The target was an RNA methyltransferase from a Flavobacteriales bacterium.

Target sequence: MVKKLIVVLDNIRSHHNVGSVFRSADAFGIEELILGGISPRPPHRDIHKTALGATESVKWSYSEDSRARILALKEEGFKIIAIEQTEQSIPMPRSIGQSDEKLLIILGNEVNGIGPTLIDLSDEVWEIPQFGIKRSLNVSVCAGICMHNILAS

Starting minibinder: DEDERRAFSDAIIRLYDRILDFAERSGDQPKFYAMLVELNDAENALDDGDFDDVEDALRELERLLDQ

In silico complex, binder last:
Amino acid sequence: MVKKLIVVLDNIRSHHNVGSVFRSADAFGIEELILGGISPRPPHRDIHKTALGATESVKWSYSEDSRARILALKEEGFKIIAIEQTEQSIPMPRSIGQSDEKLLIILGNEVNGIGPTLIDLSDEVWEIPQFGIKRSLNVSVCAGICMHNILAS
Amino acid sequence: DEDERRAFSDAIIRLYDRILDFAERSGDQPKFYAMLVELNDAENALDDGDFDDVEDALRELERLLDQ
Repeated sequence: MVKKLIVVLDNIRSHHNVGSVFRSADAFGIEELILGGISPRPPHRDIHKTALGATESVKWSYSEDSRARILALKEEGFKIIAIEQTEQSIPMPRSIGQSDEKLLIILGNEVNGIGPTLIDLSDEVWEIPQFGIKRSLNVSVCAGICMHNILAS
Repeated sequence: DEDERRAFSDAIIRLYDRILDFAERSGDQPKFYAMLVELNDAENALDDGDFDDVEDALRELERLLDQ
């Protein structure tokens, strides 16, 4: 059964990063990309340059209030996963359980991460195991790893 | 220098497109992950303005893609 993945970018600052996420979203076939809060959105020159046309093929939307949108999707049966290193986080599973057909992942601000309100409403918090130590993980690369792990594995 | 930053940004965009093409054609997850680690280093180095580090990461990424 094909898994449905929604990706929420909460307060992403970089137009380049948003465009890169669009490219990954198109390549892996996510259900929807939600741009929340201060996240830049199409149309924008720097997003279109990086996205290479993906803004036309990927279903996307904007929400000023990411919390409200995520709660609505949770009511629709999406399992909510925050991608963040916290005391509560676990390593991202290498394989996704077959009962998890609808997933929503939250990626946060490049500097501040995901705020406590969104962490608290999440069903699970996953961290990406890094090869090597203490390497800062770029949000667009993080999104690509998650999409590949969830949809292509 | 803004011209140098733009040139590296363009190179990153082109190489990311090649990584995604590789992922579509191949099931080699470890190699895909290795490529993303190099891309991550390049993106972070570009953000920091460490252009020698960008070049090093992109060179390694090209090496992985050419295997």

All structures and binding outcomes described here were computed rather than measured.

Round 1 tested Y16V in the binder's first helix, where the tyrosine lay against target S20 and hydrogen-bonded to target S24. The predicted result was a loss of binding relative to the starting design, the initial incumbent. The variant could not be placed reliably on the target. Valine is short and has no polar group, so it probably could neither reach these serines nor bond to them.

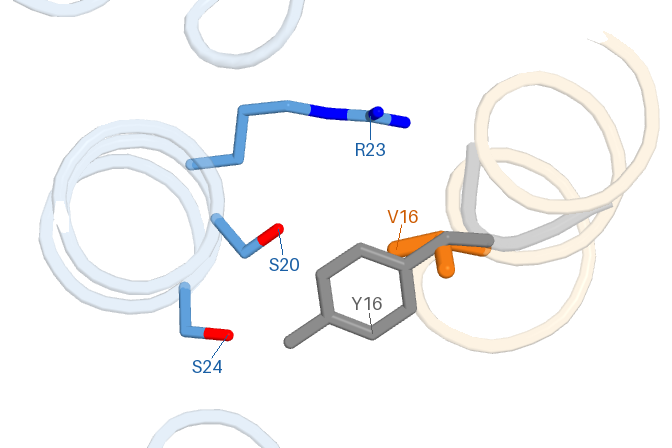
Y16V beside target S20, R23 and S24, with the old side chain gray, the new one orange and target residues blue, as in all close-ups. Only one of the repeated predictions is pictured each time, with dashes for its possible hydrogen bonds; the discussion ignores those that don't recur across predictions.

Round 2 introduced F32P in the second helix, replacing a ring that touched target H148. This variant was predicted to bind less tightly than the incumbent, and its position on the target was uncertain. Proline removes the aromatic surface and lacks the backbone NH that a helix needs, and either could have contributed.

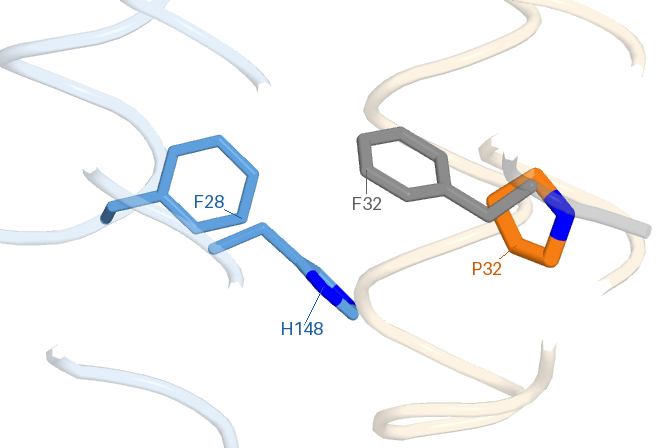
F32P laid onto the earlier design's pose, near target F28 and H148.

In round 3, E43I replaced a second-helix glutamate that hydrogen-bonded to target H16 and rested against target N138. The mutation was predicted to strengthen binding greatly and was carried forward. Isoleucine kept the N138 contact without the hydrogen bond. Elsewhere, binder Y16 traded its bond to target S24 for one to the backbone of target S140, binder D17 and E24 reached target L52 and A27 respectively, and binder I13 and L39 lost contacts. A nonpolar side chain may have suited the site because it avoids the cost of stripping water from a carboxylate.

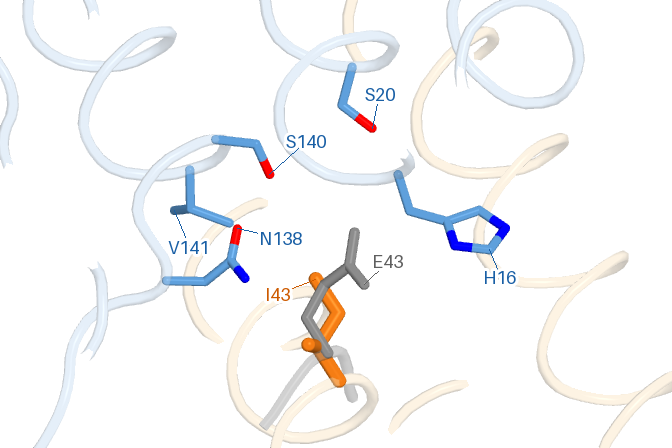
E43I among target H16, S20, N138, S140 and V141.

Round 4 examined L20N, at a first-helix leucine nestled among target R23, S24, A27 and F28. The mutation left the binder's modelled hold much looser than the incumbent's, and no dependable complex emerged. A small polar amide was probably a poor cover for the nonpolar surface of the target's alanine and phenylalanine.

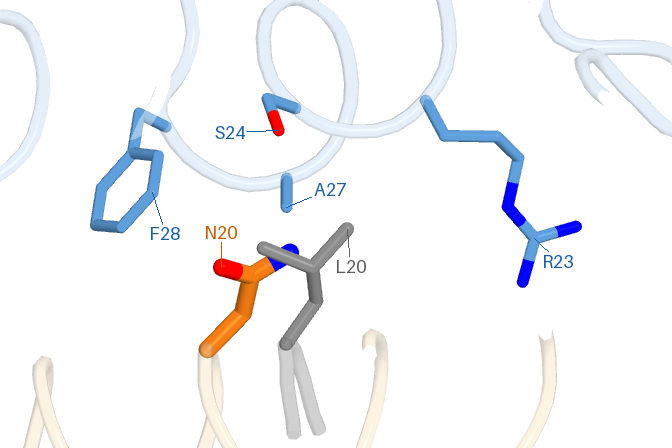
L20N facing target R23, S24, A27 and F28.

Round 5 tested S9D, at a first-helix serine with no consistent target contact. No effect on affinity was expected from the model, and the mutation was not kept. The aspartate did form a salt bridge with target K49. Such a pair at the interface edge may gain little over the same charges in water.

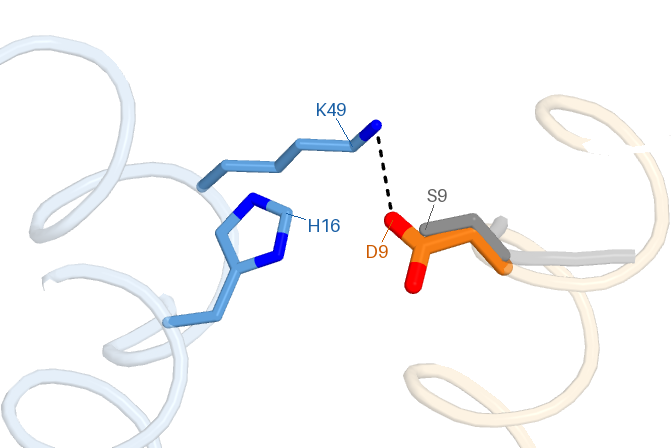
S9D near target H16 and K49.

Round 6 combined Q29Y+V37F in the second helix, where the glutamine touched target H148 and the valine target F131. The binder was predicted to hold on about as tightly as the incumbent, which stayed in place. Y29 retained H148 and bonded to the backbone of target A152, while F37 met target Q130, L137 and I145. However, binder E24, F32 and L36 lost their respective contacts with target A27, F28 and V141, so gains and losses may have cancelled.

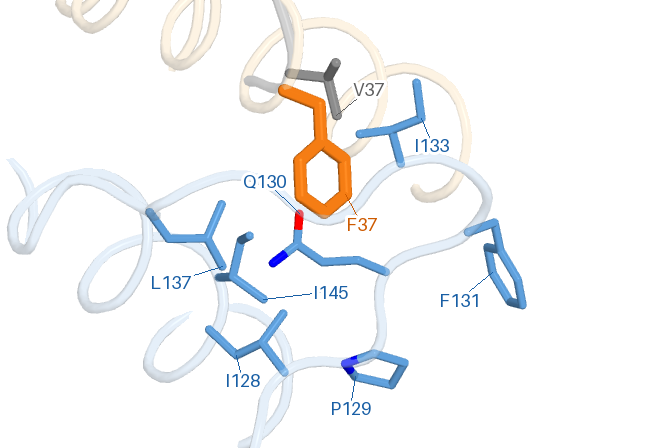
V37F beside target Q130, F131, L137 and I145.

Round 7 paired N40D+D41S in the second helix. The asparagine hydrogen-bonded to the backbone of target S136 and N138 and lay against target L137 and V141, whereas D41 had no regular partner. The computed result was a large loss relative to the incumbent. D40 kept the N138 bond but not the one to S136, and S41 remained unengaged. Binder N44 also lost its S136 bond, and binder V37 and I43 lost contacts. Disrupted bonding to this target loop was a plausible cause, although this round could not separate the mutations.

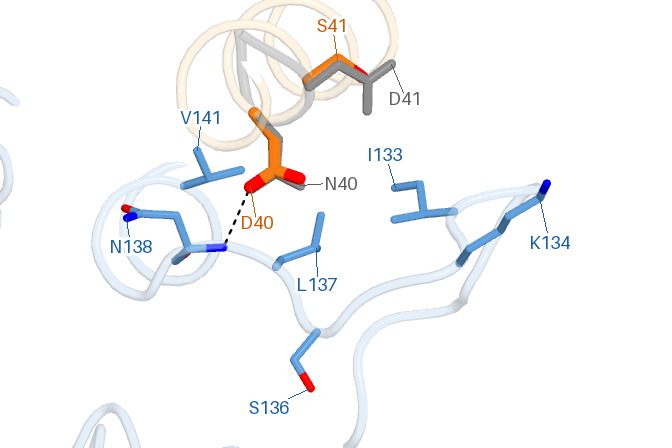
N40D+D41S near target S136, L137, N138 and V141.

Round 8 tested Y33V+D41A, replacing a second-helix tyrosine that leaned on target I145 and the same unengaged aspartate. The variant was predicted to bind less tightly than the incumbent. V33 touched target F131 instead, and A41 found no partner. Binder N44 and D48 both reached target R135, the latter through a salt bridge, without rescuing the design. Losing the ring against I145 may have mattered, but neither mutation was tested alone.

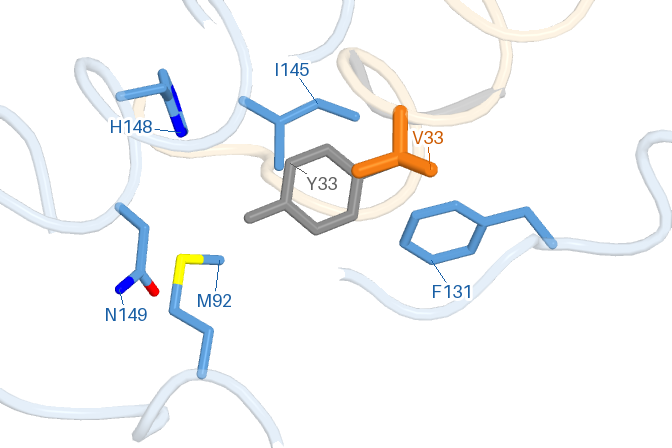
Y33V near target F131, I145 and H148.

In round 9, N44L replaced a second-helix asparagine that hydrogen-bonded to the backbone of target S136. It was predicted to weaken binding. Leucine only grazed S136, apparently giving up a polar bond without finding nonpolar surface in return.

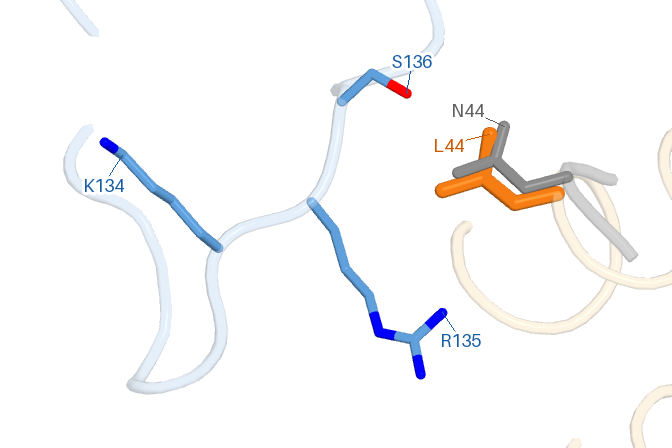
N44L beside target K134, R135 and S136.

Round 10 examined I43Q, at the isoleucine resting against target N138. The mutation left the predicted hold looser than the incumbent's. Glutamine made no lasting target contact. As it is neutral, the result suggested that the earlier gain from isoleucine reflected nonpolar packing as well as any benefit of removing a charge.

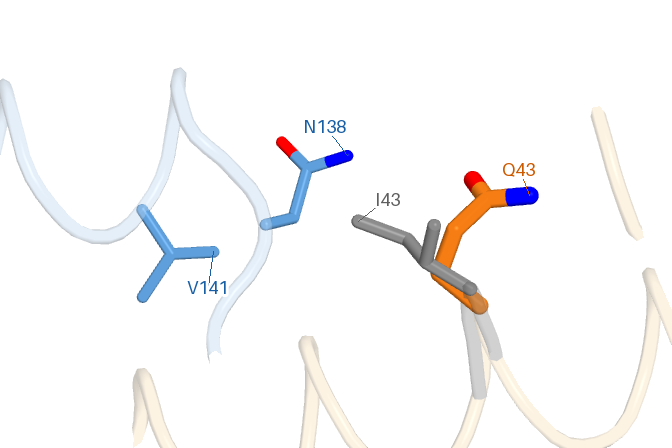
I43Q near target N138 and V141.

Round 11 combined D17E+E24G in the first helix. The aspartate formed a salt bridge with target R23 and touched target L52, and the glutamate touched target A27. The expected effect on affinity was detrimental. E17 kept both partners, but G24 had none, binder Y16 lost its bond to target S140, and binder L36 lost target V141. Glycine may have loosened the helix, or the longer acid may have shifted it.

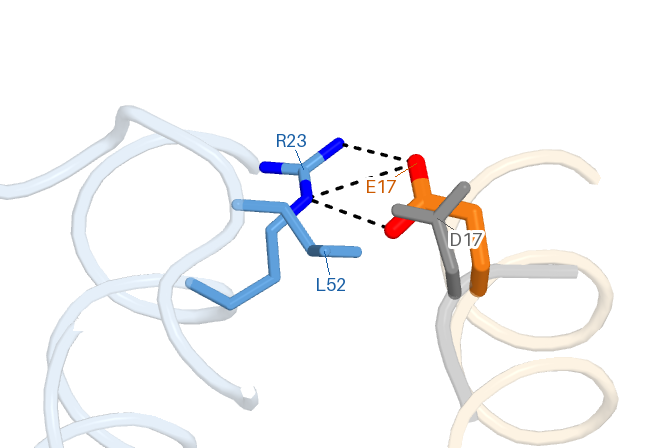
D17E beside target R23 and L52.

Round 12 tested N40D alone, again at the asparagine bonded to the backbone of target S136 and N138. The modelled binder held on far more loosely than the incumbent. D40 kept L137 and the N138 bond and gained a salt bridge with target R135, but it lost target V141, and both it and binder N44 lost their S136 bonds. This mutation was therefore enough to account for the loss in round 7. Aspartate cannot donate a hydrogen bond as an amide does, which probably left a target backbone carbonyl unsatisfied next to a partly buried charge.

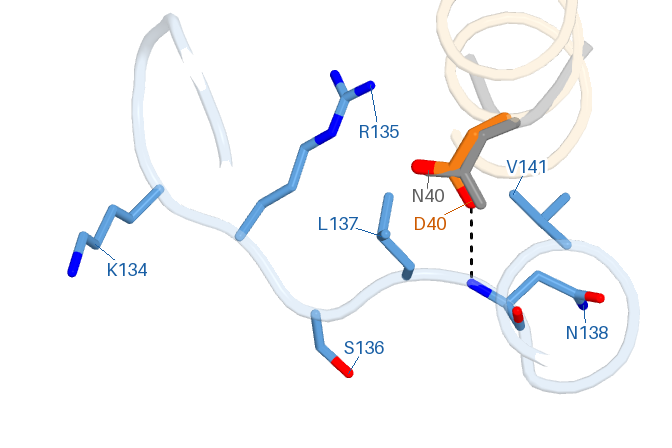
N40D among target R135, S136, L137, N138 and V141.

Round 13 combined F32W+I43F. The phenylalanine contacted target F28 and H148, and the isoleucine target N138. The predicted result was a large loss relative to the incumbent, with no trustworthy placement on the target. Either larger side chain could have crowded the interface, and the round did not show which was responsible.

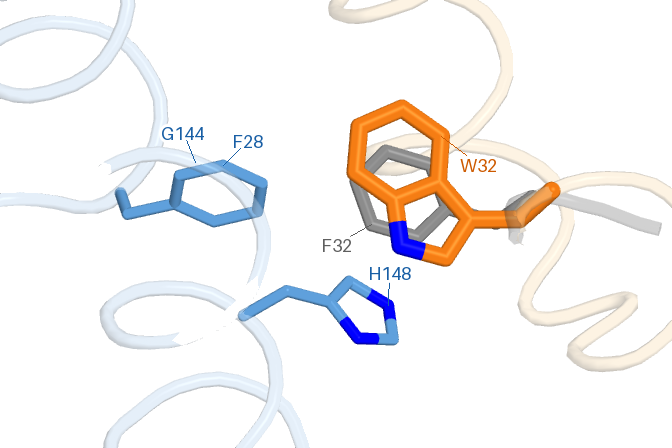
F32W near target F28, G144 and H148.

Round 14 paired Q29Y+L36M in the second helix, where the glutamine touched target H148 and the leucine lay against target V141 and I145. The variant was predicted to bind far more tightly and became the incumbent. Y29 spread across target R94, I145, H148 and N149, M36 added target G144 to the leucine's partners, and binder F32 gained I145. Binder Y16 lost its S140 bond and binder E24 its A27 contact. The broad ring and flexible methionine probably covered this target helix more completely. Neither could be credited alone, particularly since Q29Y had brought no net gain alongside V37F.

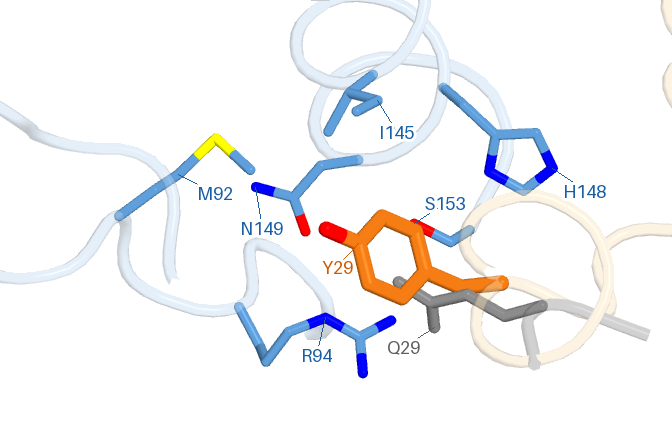
Q29Y among target R94, I145, H148 and N149.

In round 15, L20M replaced the leucine set among target R23, S24, A27 and F28. It was predicted to strengthen binding and was carried forward. Methionine kept these partners except F28, while binder Y16 gained hydrogen bonds to the target's S20 backbone and to S24, and also settled against S24. An unbranched side chain may have given the tyrosine room while preserving the nonpolar cover that asparagine could not supply.

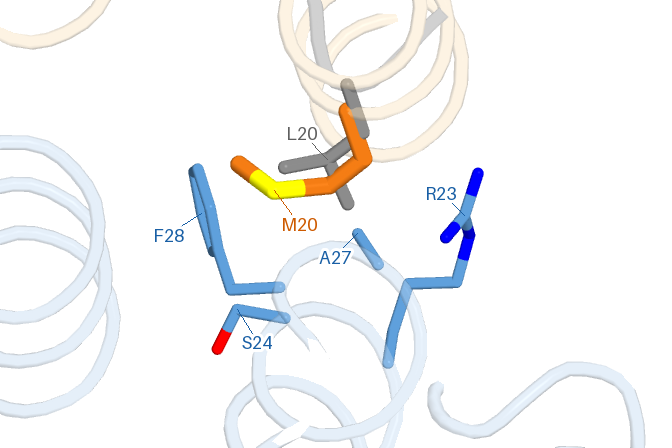
L20M facing target R23, S24, A27 and F28.

Round 16 tested Y16Q+D48E. The tyrosine now touched target S20, R23, S24 and S140 and hydrogen-bonded to each of those serines, while D48, in the second helix, had no steady partner. The pair left the predicted hold about as it was and was not adopted. Q16 bonded only to target S20, and E48 remained free. Binder I13 and L39 gained target L52 and V141 respectively, and binder Y33 exchanged target I128 for F131. The contacts did not fully explain the parity, though glutamine, unlike valine, retained some reach and hydrogen bonding.

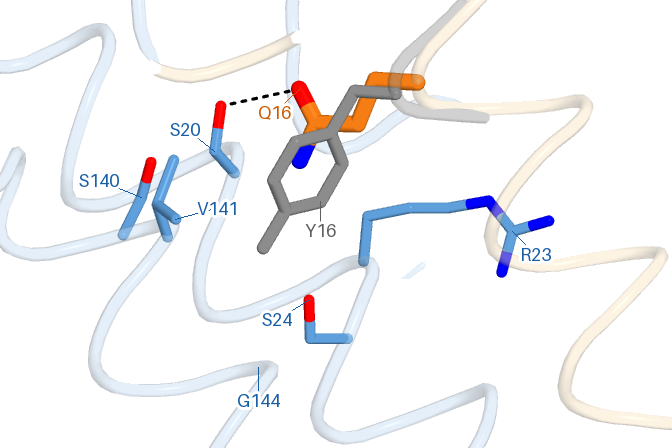
Y16Q among target S20, R23, S24 and S140.

Round 17 combined Y16D+F32N, replacing that tyrosine and the phenylalanine then lying against target F28, G144, I145 and H148. The expected effect on affinity was strongly detrimental, and the complex could not be modelled with confidence. Short polar side chains in place of both rings probably stripped packing from both binder helices, although their separate effects were unknown.

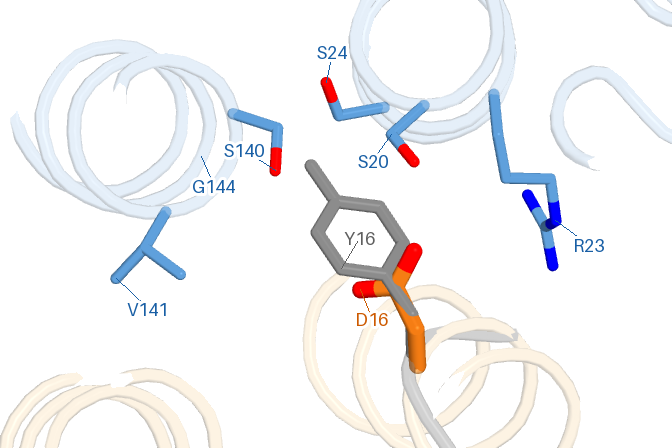
Y16D laid onto the earlier design's pose, near target S20, R23, S24 and S140.

Round 18 examined I43M, at the isoleucine adjoining target N138. The binder was predicted to hold on about as tightly as the incumbent, which was retained. Methionine touched target N138 and V141, while binder M36 lost target G144. Together with the glutamate and glutamine results, this suggested that nonpolar character mattered more here than exact shape.

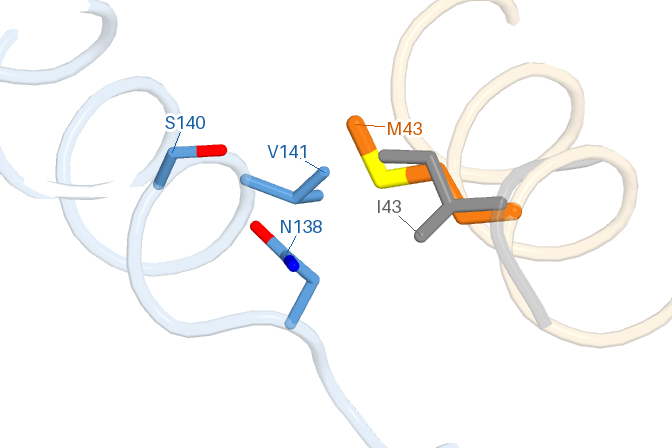
I43M near target N138, S140 and V141.

The best design overall was that of round 15, carrying L20M+Q29Y+L36M+E43I. It was predicted to bind far better than the starting design, with a confidently modelled interface.

Final sequence: DEDERRAFSDAIIRLYDRIMDFAERSGDYPKFYAMMVELNDAINALDDGDFDDVEDALRELERLLDQ

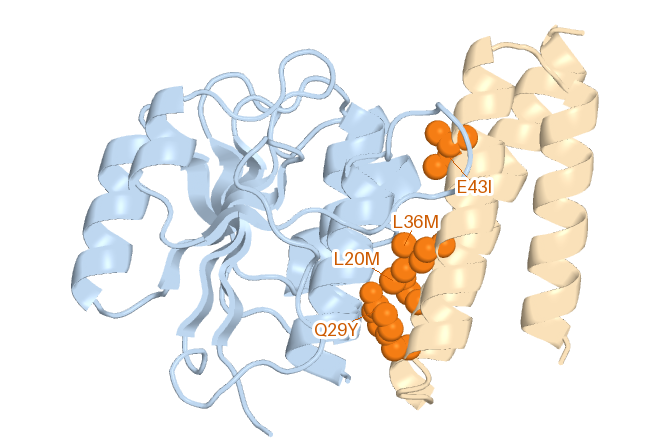
The final complex, with the target pale blue, the binder pale orange and side chains that differ from the start as orange spheres.

The predictions favored aromatic and aliphatic cover of the target helix bearing V141, G144, I145 and H148, supplied by binder Y29, F32, Y33 and M36, with Y29 and M36 supported only as a pair. Beside target N138, binder position 43 did best with isoleucine or methionine. The backbone of the target's S136–N138 loop called for neutral hydrogen bonding, provided by asparagines at binder positions 40 and 44. On the first helix, position 20 favored methionine over leucine against target R23, S24 and A27. Position 16 suited a long side chain able to bond to the target's serines, either tyrosine or, in one paired test, glutamine. Binder D10 and D17 kept salt bridges with target K49 and R23, but new salt bridges to target K49 or R135 never came with a predicted gain. The predictions argued against valine at binder position 16, asparagine at 20, proline at 32, aspartate at 40, glutamate or glutamine at 43, leucine at 44, and enlarging 32 and 43 together.